A binder at this site on SpoIIAA, an anti-anti-sigma regulatory factor from the Chlorobium/Pelodictyon group, has to cover greasy helical side chains while accommodating the acidic and basic groups beside them. Burying nonpolar surface releases water, but burying a polar group is costly unless it finds a partner.

The target sequence is: MEFSVDTSAGVRVGVAILPERIDAASCAELQAAAAGWLKQTANLVFDCSGLDFIDSSGLGVLVSTLRKTIEQDGDLKLACLGMKASMLMELTKAKRLFSIHPDAVSAIAAFHGGVRQ

The starting binder is a nanobody with this sequence: EVQLVESGGGLVEAGGSLRLSCVASGLTFSEYNIAWFRQVPGQEREFVSHIDRLFGSTYYADSVKGRFTISRDNAKNAMYLQMNELKPDDTAVYYCAANFERRRSSRNPDSWAFWGQGTQVTVSS

This is the structural model for those sequences.
């Protein structure tokens, strides 16, 4: 899992590229990685462009990570959410919890909102 | 159209208490992030407290923690700020605010889309 920090607008936004699969066997690795990322910034983007499969265990890690970002006065935004993951989130009523964006660029930009001149 | 209307401000002696209210129309407070800010003339608006829309968790500025309590009444579509042990430094115009999308820090006024007109709180020594 690759992680980078964008600082282009004076806001530190961490971008993590999710693996192909997040399930009961692999979700602990994501959970541990997210704990480390949260030490760097509370403003996270998960790029789901390579994510093909996620189950309820993986979704649980996403929700717990979201809660932790909010506790640190940040947010977790999802980018490039695929059809399978989107459907799981709809069926479990979890989709409304997340700020969802078509790509990582737009998700990062959503943290940059501010005063118009 | 969204309107937020504060009330309950006034003059109070140091050590006293006030309860501020904010009533909303055009949005449902239970579905939004909701907050109190305050402002002294010539200074930027300062975060006081908020309730997040997802988990209902409450957050406070360090300067008010233990003295102020944020709450809401969903049936009345109202938000409250109970202010106890008031100090002269609490003198300010108090604003209620709301937003849906989390952009920057909730402590930054620029993160909030809807604002009330403000209510004056004056604490005499």
């Amino acid at each position: 899992m690759e992680f980078s920090v964008d600082t282009s607008a004076g806001v530190r936004v961490g971008v993590a590229i999710l693996p192909e699969r997040i399930d009961a066997a692999s979700c602990a690795e994501l959970q541990a990685a997210a704990a480390g990322w949260l030490k760097q910034t509370a403003n996270l983007v998960f790029d789901c462009s390579g994510l093909d499969f996620i189950d309820s265990s993986g979704l649980g890690v996403l929700v717990s990570t979201l809660r932790k970002t909010i506790e640190q006065d940040g947010d977790l935004k999802l980018a490039c959410l695929g059809m399978k993951a989107s459907m799981l989130m709809e069926l479990t009523k979890a989709k409304r919890l997340f700020s969802i964006h078509p790509d990582a660029v737009s998700a990062i930009a959503a943290f940059h909102g501010g005063v118009r001149q | 159209e969204v309107q937020l209307v504060e009330s309950g401000g006034g003059l109070v002696e140091a050590g006293g208490s006030l309860r501020l209210s904010c009533v909303a129309s055009g949005l449902t407070f239970s579905e939004y992030n909701i907050a109190w800010f305050r402002q002294v003339p010539g200074q930027e608006r300062e975060f006081v407290s908020h309730i997040d829309r997802l988990f209902g968790s409450t957050y406070y500025a360090d300067s008010v923690k233990g003295r102020f309590t944020i709450s809401r009444d969903n049936a009345k579509n109202a938000m409250y700020l109970q202010m106890n042990e008031l100090k002269p430094d609490d003198t300010a115009v108090y604003y209620c605010a709301a937003n849906f999308e989390r952009r920057r820090s909730s402590r930054n006024p620029d993160s909030w889309a809807f604002w009330g007109q403000g209510t004056q709180v004056t604490v005499s020594s």

Every structure and binding effect described here comes from prediction, and none has been measured. Residues are numbered sequentially along each chain, without an antibody numbering scheme. Each design is made from the best design so far and compared with it.

What happens with Phe55His + Ser105Ala, in the binder's CDR2 and CDR3 loops respectively? Predicted affinity falls sharply. In the starting design, Phe55 rests against Arg67 and Ile70 on a target helix, and Ser105 hydrogen-bonds to Asp73 in a target loop. The variant has no reliable pose from which to read new contacts. Histidine is more polar than phenylalanine and alanine has no hydroxyl, so either edit could be responsible, and neither is kept.

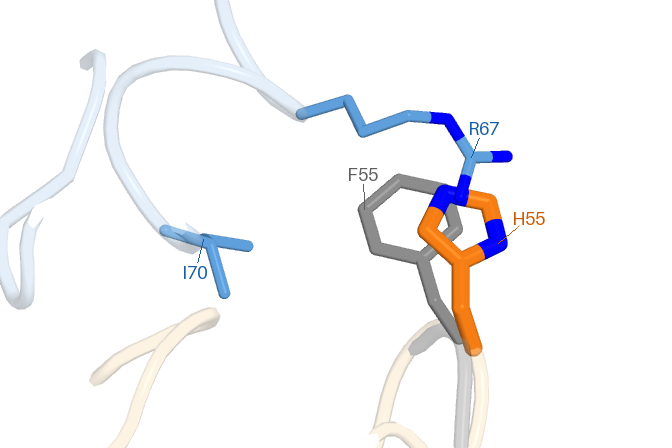
Phe55His is shown near target Arg67 and Ile70, with the variant laid onto the earlier design's pose, the old side chain in gray, the new one in orange and target residues in blue. Here and below, any dashes link polar atoms that lie close in one sampled model; the text follows the consensus of the predictions, so the two can differ.

How does the binder fare with Phe55Tyr alone? Predicted binding is greatly reduced, and the model cannot place the binder with confidence. Tyrosine adds only a hydroxyl to the ring that lay against target Arg67 and Ile70. That group may lack room or a hydrogen-bonding partner there, and Phe55 stays.

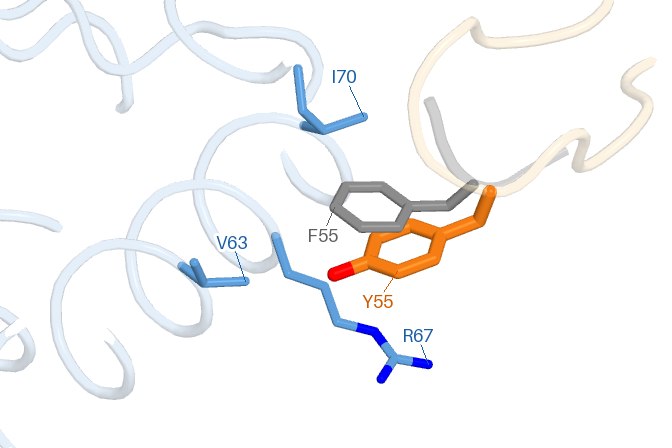
Phe55Tyr is shown with target Val63, Arg67 and Ile70.

What does Arg107Ser do in CDR3? Predicted binding is essentially unchanged. Arginine and serine both merely graze target Asp73, which suggests that the positive charge contributes little. Elsewhere, binder Phe55 reaches target Leu66 and binder Tyr59 meets target Glu71, without a net benefit. The edit is not carried forward.

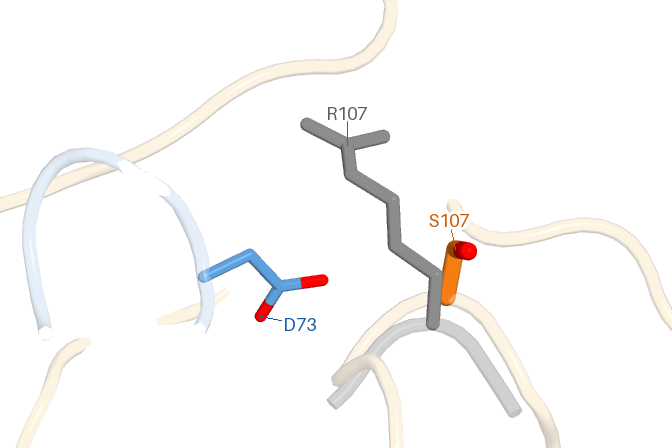
Arg107Ser is shown with target Asp73.

What about the neighboring edit, Ser106Thr? Predicted affinity rises. Serine hydrogen-bonds to target Asp73 through both backbone and side chain, and threonine preserves that arrangement while also packing against the aspartate. Binder Phe55 gains contact with target Leu66 as well. The added methyl group plausibly makes a closer fit without sacrificing the hydroxyl, and this becomes the best design so far.

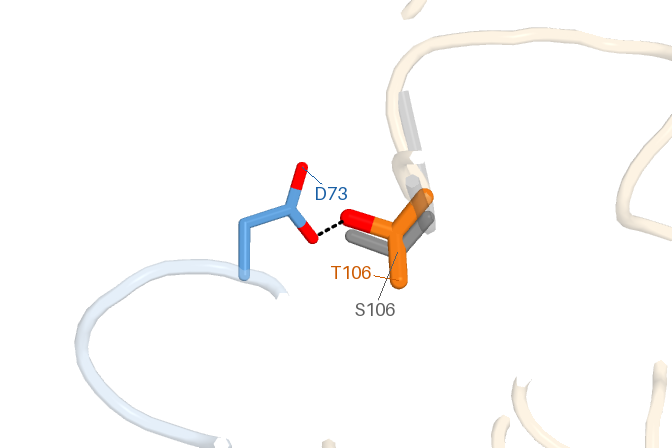
Ser106Thr is shown with target Asp73.

With Thr106 in place, what is the effect of Phe55Tyr? The predicted effect is strongly negative. Phenylalanine here touches target Leu66, Arg67 and Ile70, whereas the tyrosine variant again has no dependable pose. The same result in both backgrounds supports the inference that this largely nonpolar patch does not accommodate the hydroxyl. Phe55 is retained.

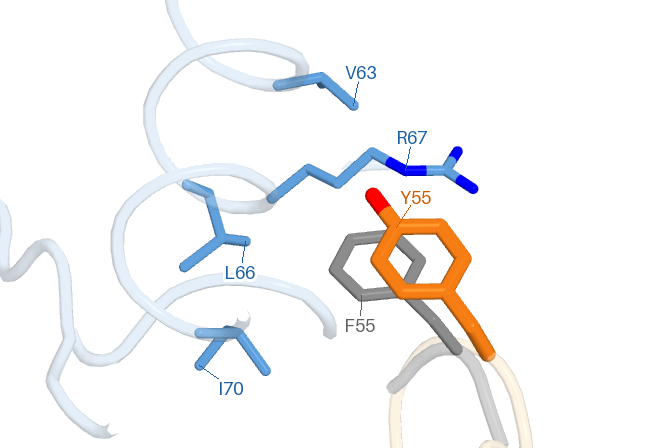
Phe55Tyr is shown with target Val63, Leu66, Arg67 and Ile70.

How does Ser105Tyr compare in CDR3? Predicted affinity drops steeply. Serine hydrogen-bonds to target Asp73, but no trustworthy pose emerges with tyrosine. Both residues carry a hydroxyl, yet tyrosine holds it at the far end of a bulky ring, probably out of position for the same bond. The edit is discarded.

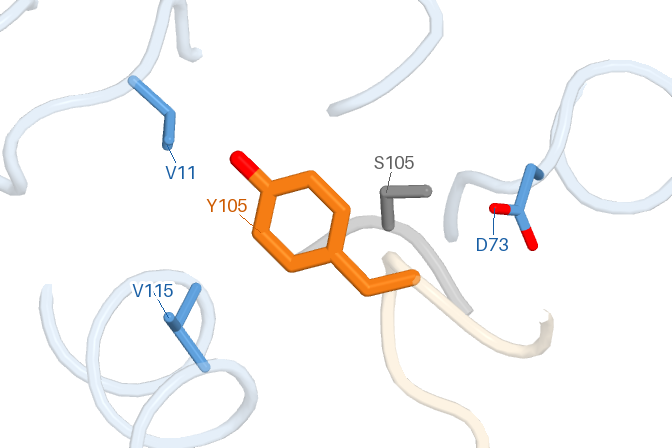
Ser105Tyr is shown with target Val11, Asp73 and Val115.

What follows from Arg104Leu, also in CDR3? Predicted binding stays about level. Arginine lies against target Val11 and hydrogen-bonds to the backbone of His112. Leucine keeps the Val11 contact, packs against target Phe111 and forms a backbone-to-backbone hydrogen bond with it. One set of interactions appears to substitute for the other, and Arg104 remains.

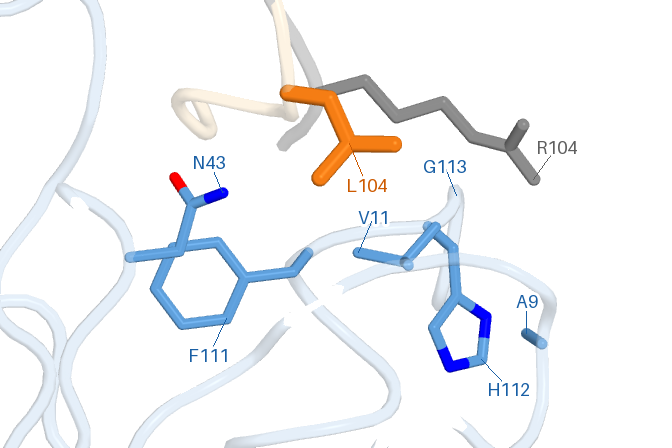
Arg104Leu is shown with target Val11, Phe111, His112 and nearby residues.

What is the result of placing aspartates in CDR3 with Ser105Asp + Thr106Asp? Predicted binding is much reduced, and the pose becomes uncertain. Both original residues hydrogen-bond to target Asp73. Replacing their hydroxyls with carboxylates removes donors and would put negative charge beside an acid, a likely source of repulsion. The edits' separate effects are unknown, and both are dropped.

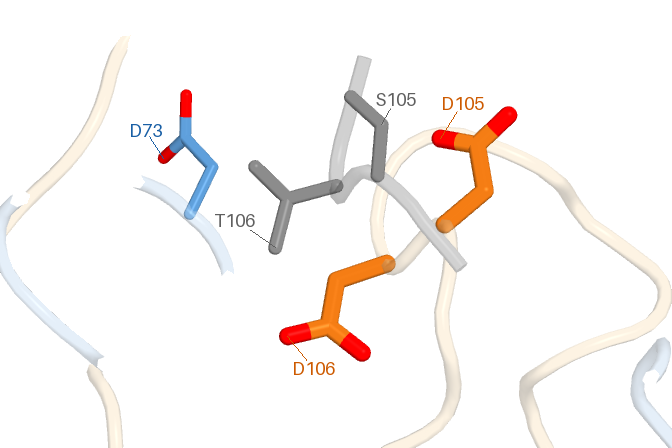
Ser105Asp + Thr106Asp is shown with target Asp73.

How does Leu54Ile + Ser111Ala, spanning CDR2 and CDR3, perform? Predicted affinity rises substantially. Isoleucine touches the same helical target residues as leucine did: Leu66, Ile70 and Leu97. Binder position 111 makes no lasting target contact as either serine or alanine. Meanwhile binder Phe55 extends its contacts to target Val63, and binder Arg104 shifts from target Val11 to Gly113.

Isoleucine branches closer to the backbone and may seat CDR2 more snugly, but the contacts do not settle which edit matters. Both enter the best design so far.

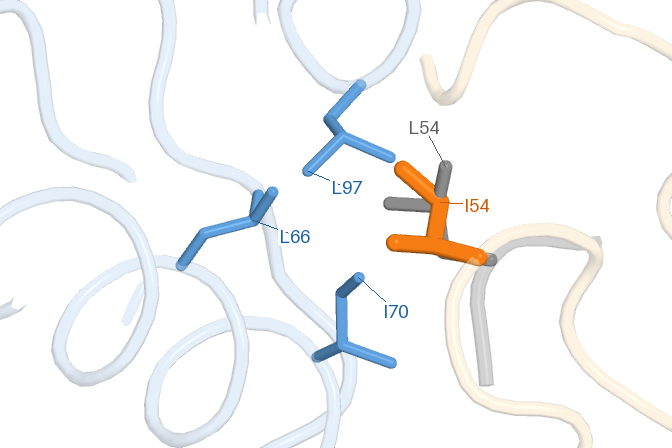
Leu54Ile is shown with target Leu66, Ile70 and Leu97.

What do the CDR2 edits Ile54Met + Phe55Trp bring? The predicted effect is large and negative. Ile54 and Phe55 together cover target Val63, Leu66, Arg67, Ile70 and Leu97, while their replacements yield no credible pose. Methionine is longer and more flexible, and tryptophan is bulkier, so shape may matter as much as hydrophobicity. Neither edit can be singled out, and neither is kept.

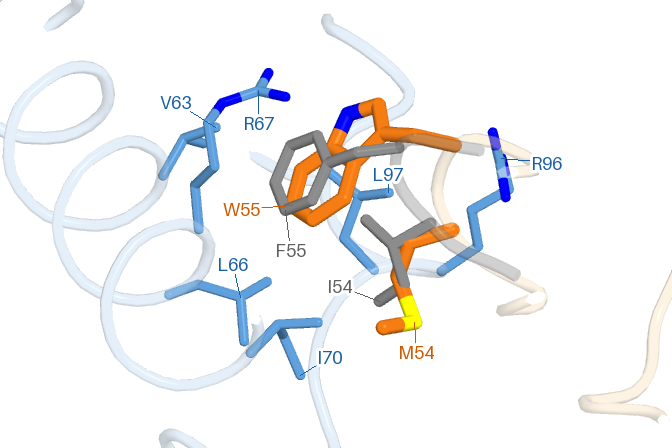
Ile54Met + Phe55Trp is shown with target Val63, Leu66, Arg67, Ile70, Arg96 and Leu97.

Where does Ile54Leu + Thr106Ser, restoring the starting residues at both positions, leave the binder? Predicted affinity falls a long way. Leucine still touches target Leu66, Ile70 and Leu97, and serine still hydrogen-bonds to Asp73, but binder Phe55 loses target Val63. Binder Ala111 is still present, so it is not enough by itself to sustain the earlier gains. The fit of Ile54, Thr106 or both seems important, and both stay.

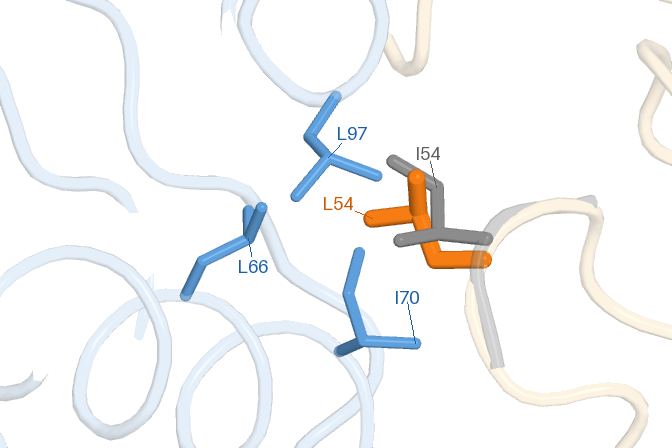
Ile54Leu is shown with target Leu66, Ile70 and Leu97.

What comes of Arg104Leu + Asp110Thr in CDR3? Predicted binding is little changed. Leucine trades arginine's contact with target Gly113 for packing against Val11, Asn43, Phe111 and His112, plus a backbone hydrogen bond with Phe111. Binder Asp110 lay against target Gly114, whereas threonine only brushes Val115, and binder Tyr59 loses touch with target Glu71. The gains and losses may cancel, or this edge of the site may matter little. The pair is not adopted.

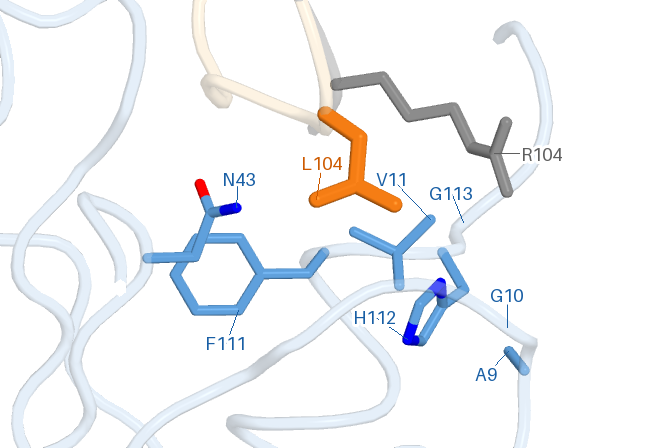
Arg104Leu is shown with target Val11, Asn43, Phe111, His112 and neighboring residues.

How does the design respond to Tyr59Asn + Ser105Glu, in CDR2 and CDR3? Predicted binding is markedly reduced. Tyr59 lay against Glu71 on the target helix, where the shorter asparagine makes no stable contact. Glutamate gives up serine's hydrogen bond to target Asp73 and scarcely touches it, as might be expected of like charges. Either loss could contribute, and both edits are set aside.

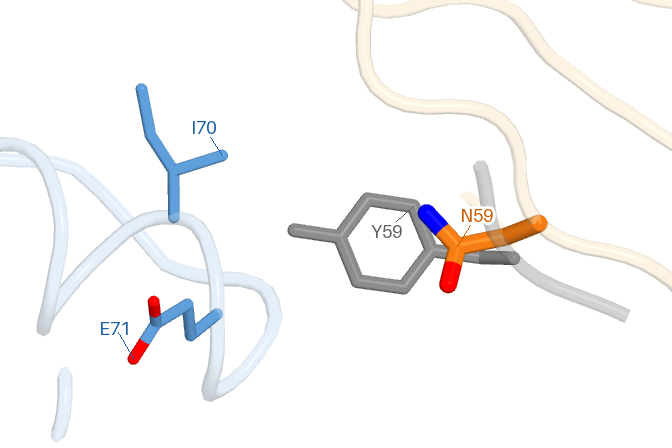
Tyr59Asn is shown with target Ile70 and Glu71.

What does Ser105Thr do on its own? Predicted affinity falls. Threonine has a hydroxyl but makes only glancing contact with target Asp73, where serine formed a hydrogen bond. Binder Arg104 also loses target Gly113. The methyl group that suited position 106 may pull the hydroxyl out of alignment here, so Ser105 stays.

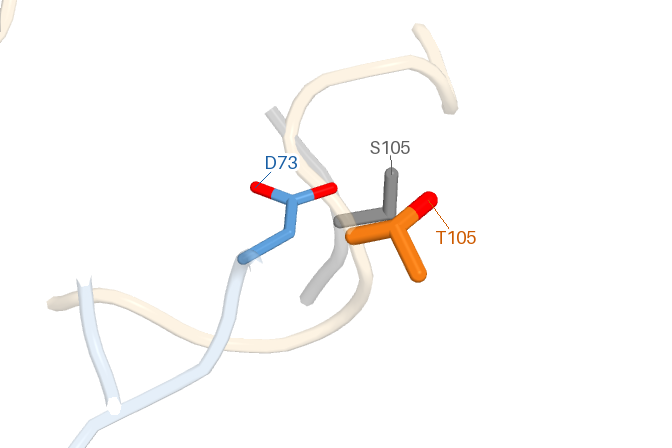
Ser105Thr is shown with target Asp73.

What is the outcome of Ile54Met + Arg102Leu, in CDR2 and CDR3? Predicted affinity declines sharply, with no convincing pose. Ile54 sat against target Leu66, Ile70 and Leu97. Arg102 packed against target Ile70 and Asp75, formed a salt bridge with Asp73, hydrogen-bonded to the backbone of Gly74, and used its own backbone to bond to Lys77.

Leucine cannot supply arginine's charge or side-chain hydrogen bonds. However, Met54 also appeared in an earlier design with much lower predicted affinity, so the loss cannot be assigned to position 102 alone. Both edits are rejected.

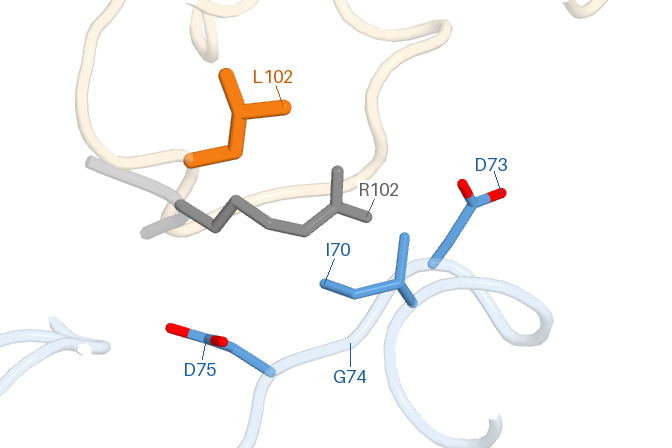
Arg102Leu is shown with target Ile70, Asp73, Gly74 and Asp75.

How does Arg103Gly + Asn108Glu play out in CDR3? Predicted binding is improved. Arginine lay against target Gly113, while glycine only skims Asn43, Ala110, Phe111, Gly113 and Gly114. Neither residue at binder position 108 makes lasting contact with the target. Binder Glu101 gains packing against target Ala110, although binder Tyr59 loses target Glu71 and binder Arg104 loses target Gly113.

Glycine may let the loop settle differently, or the more negative overall charge may help, but the contacts offer no clear explanation. The pair is carried into the best design so far.

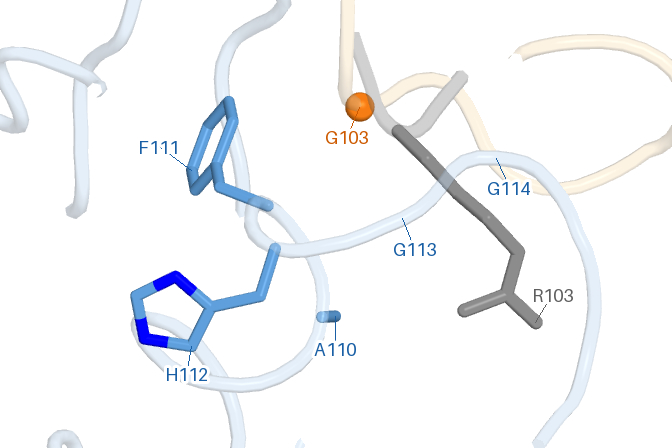
Arg103Gly is shown with target Ala110, Phe111, His112, Gly113 and Gly114.

What effect does Glu101Asp + Ser105Asn have in the same loop? The predicted effect is heavily negative. Like glutamate, aspartate forms a salt bridge with Lys77 on a target strand, hydrogen-bonds to Ser99 and sits near the like-charged Asp75, but it no longer reaches Ala110. Asparagine loses serine's hydrogen bond to target Asp73 and hardly meets that residue. Side-chain length may matter at both positions, though their effects are not separated, and neither edit is kept.

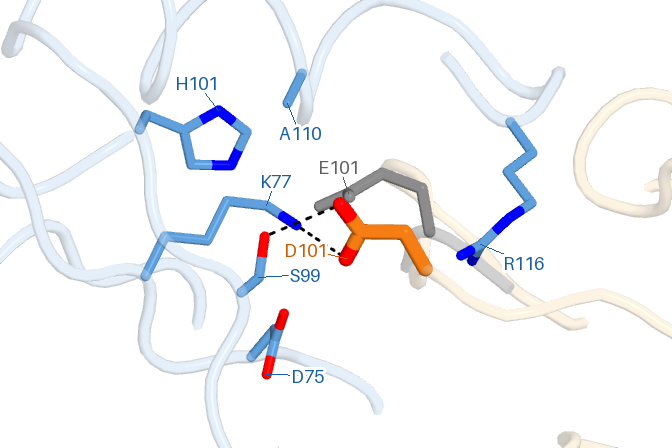
Glu101Asp is shown with target Asp75, Lys77, Ser99, Ala110 and nearby residues.

The best design overall carries Leu54Ile + Arg103Gly + Ser106Thr + Asn108Glu + Ser111Ala. Its predicted affinity is far higher than that of the starting design, and its interface is modelled with confidence.

Its sequence is: EVQLVESGGGLVEAGGSLRLSCVASGLTFSEYNIAWFRQVPGQEREFVSHIDRIFGSTYYADSVKGRFTISRDNAKNAMYLQMNELKPDDTAVYYCAANFERGRSTREPDAWAFWGQGTQVTVSS

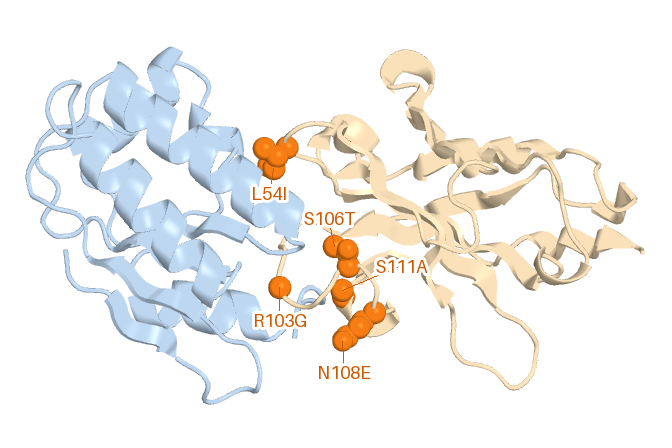
The final complex is shown with the target in pale blue, the binder in pale orange and the side chains that differ from the start as orange spheres.

Against the target's helical patch, the predictions favor closely fitting nonpolar side chains in CDR2. In the final model, binder Phe55 covers target Val63, Leu66, Arg67 and Ile70, and binder Ile54 meets target Ile70 and Leu97. Beside them, binder Asp52 rests on target Ile70, and binder Arg53 hydrogen-bonds to the backbone of target Arg96. Tyrosine at 55 is disfavored, as are the combinations containing histidine or tryptophan there, or methionine at 54.

Around target Asp73, the predictions favor a positive charge and small, precisely placed hydrogen-bond donors from CDR3: Arg102, Ser105 and Thr106. Binder Glu101 complements target Lys77 and Ser99 while reaching Ala110. Every design that replaces Ser105 has lower predicted affinity, so extra bulk there is best avoided, as are acids facing Asp73. Binder positions 104, 107 and 110 appear more tolerant, and Gly103, Glu108 and Ala111 are favored only as parts of the pairs in which they arrived.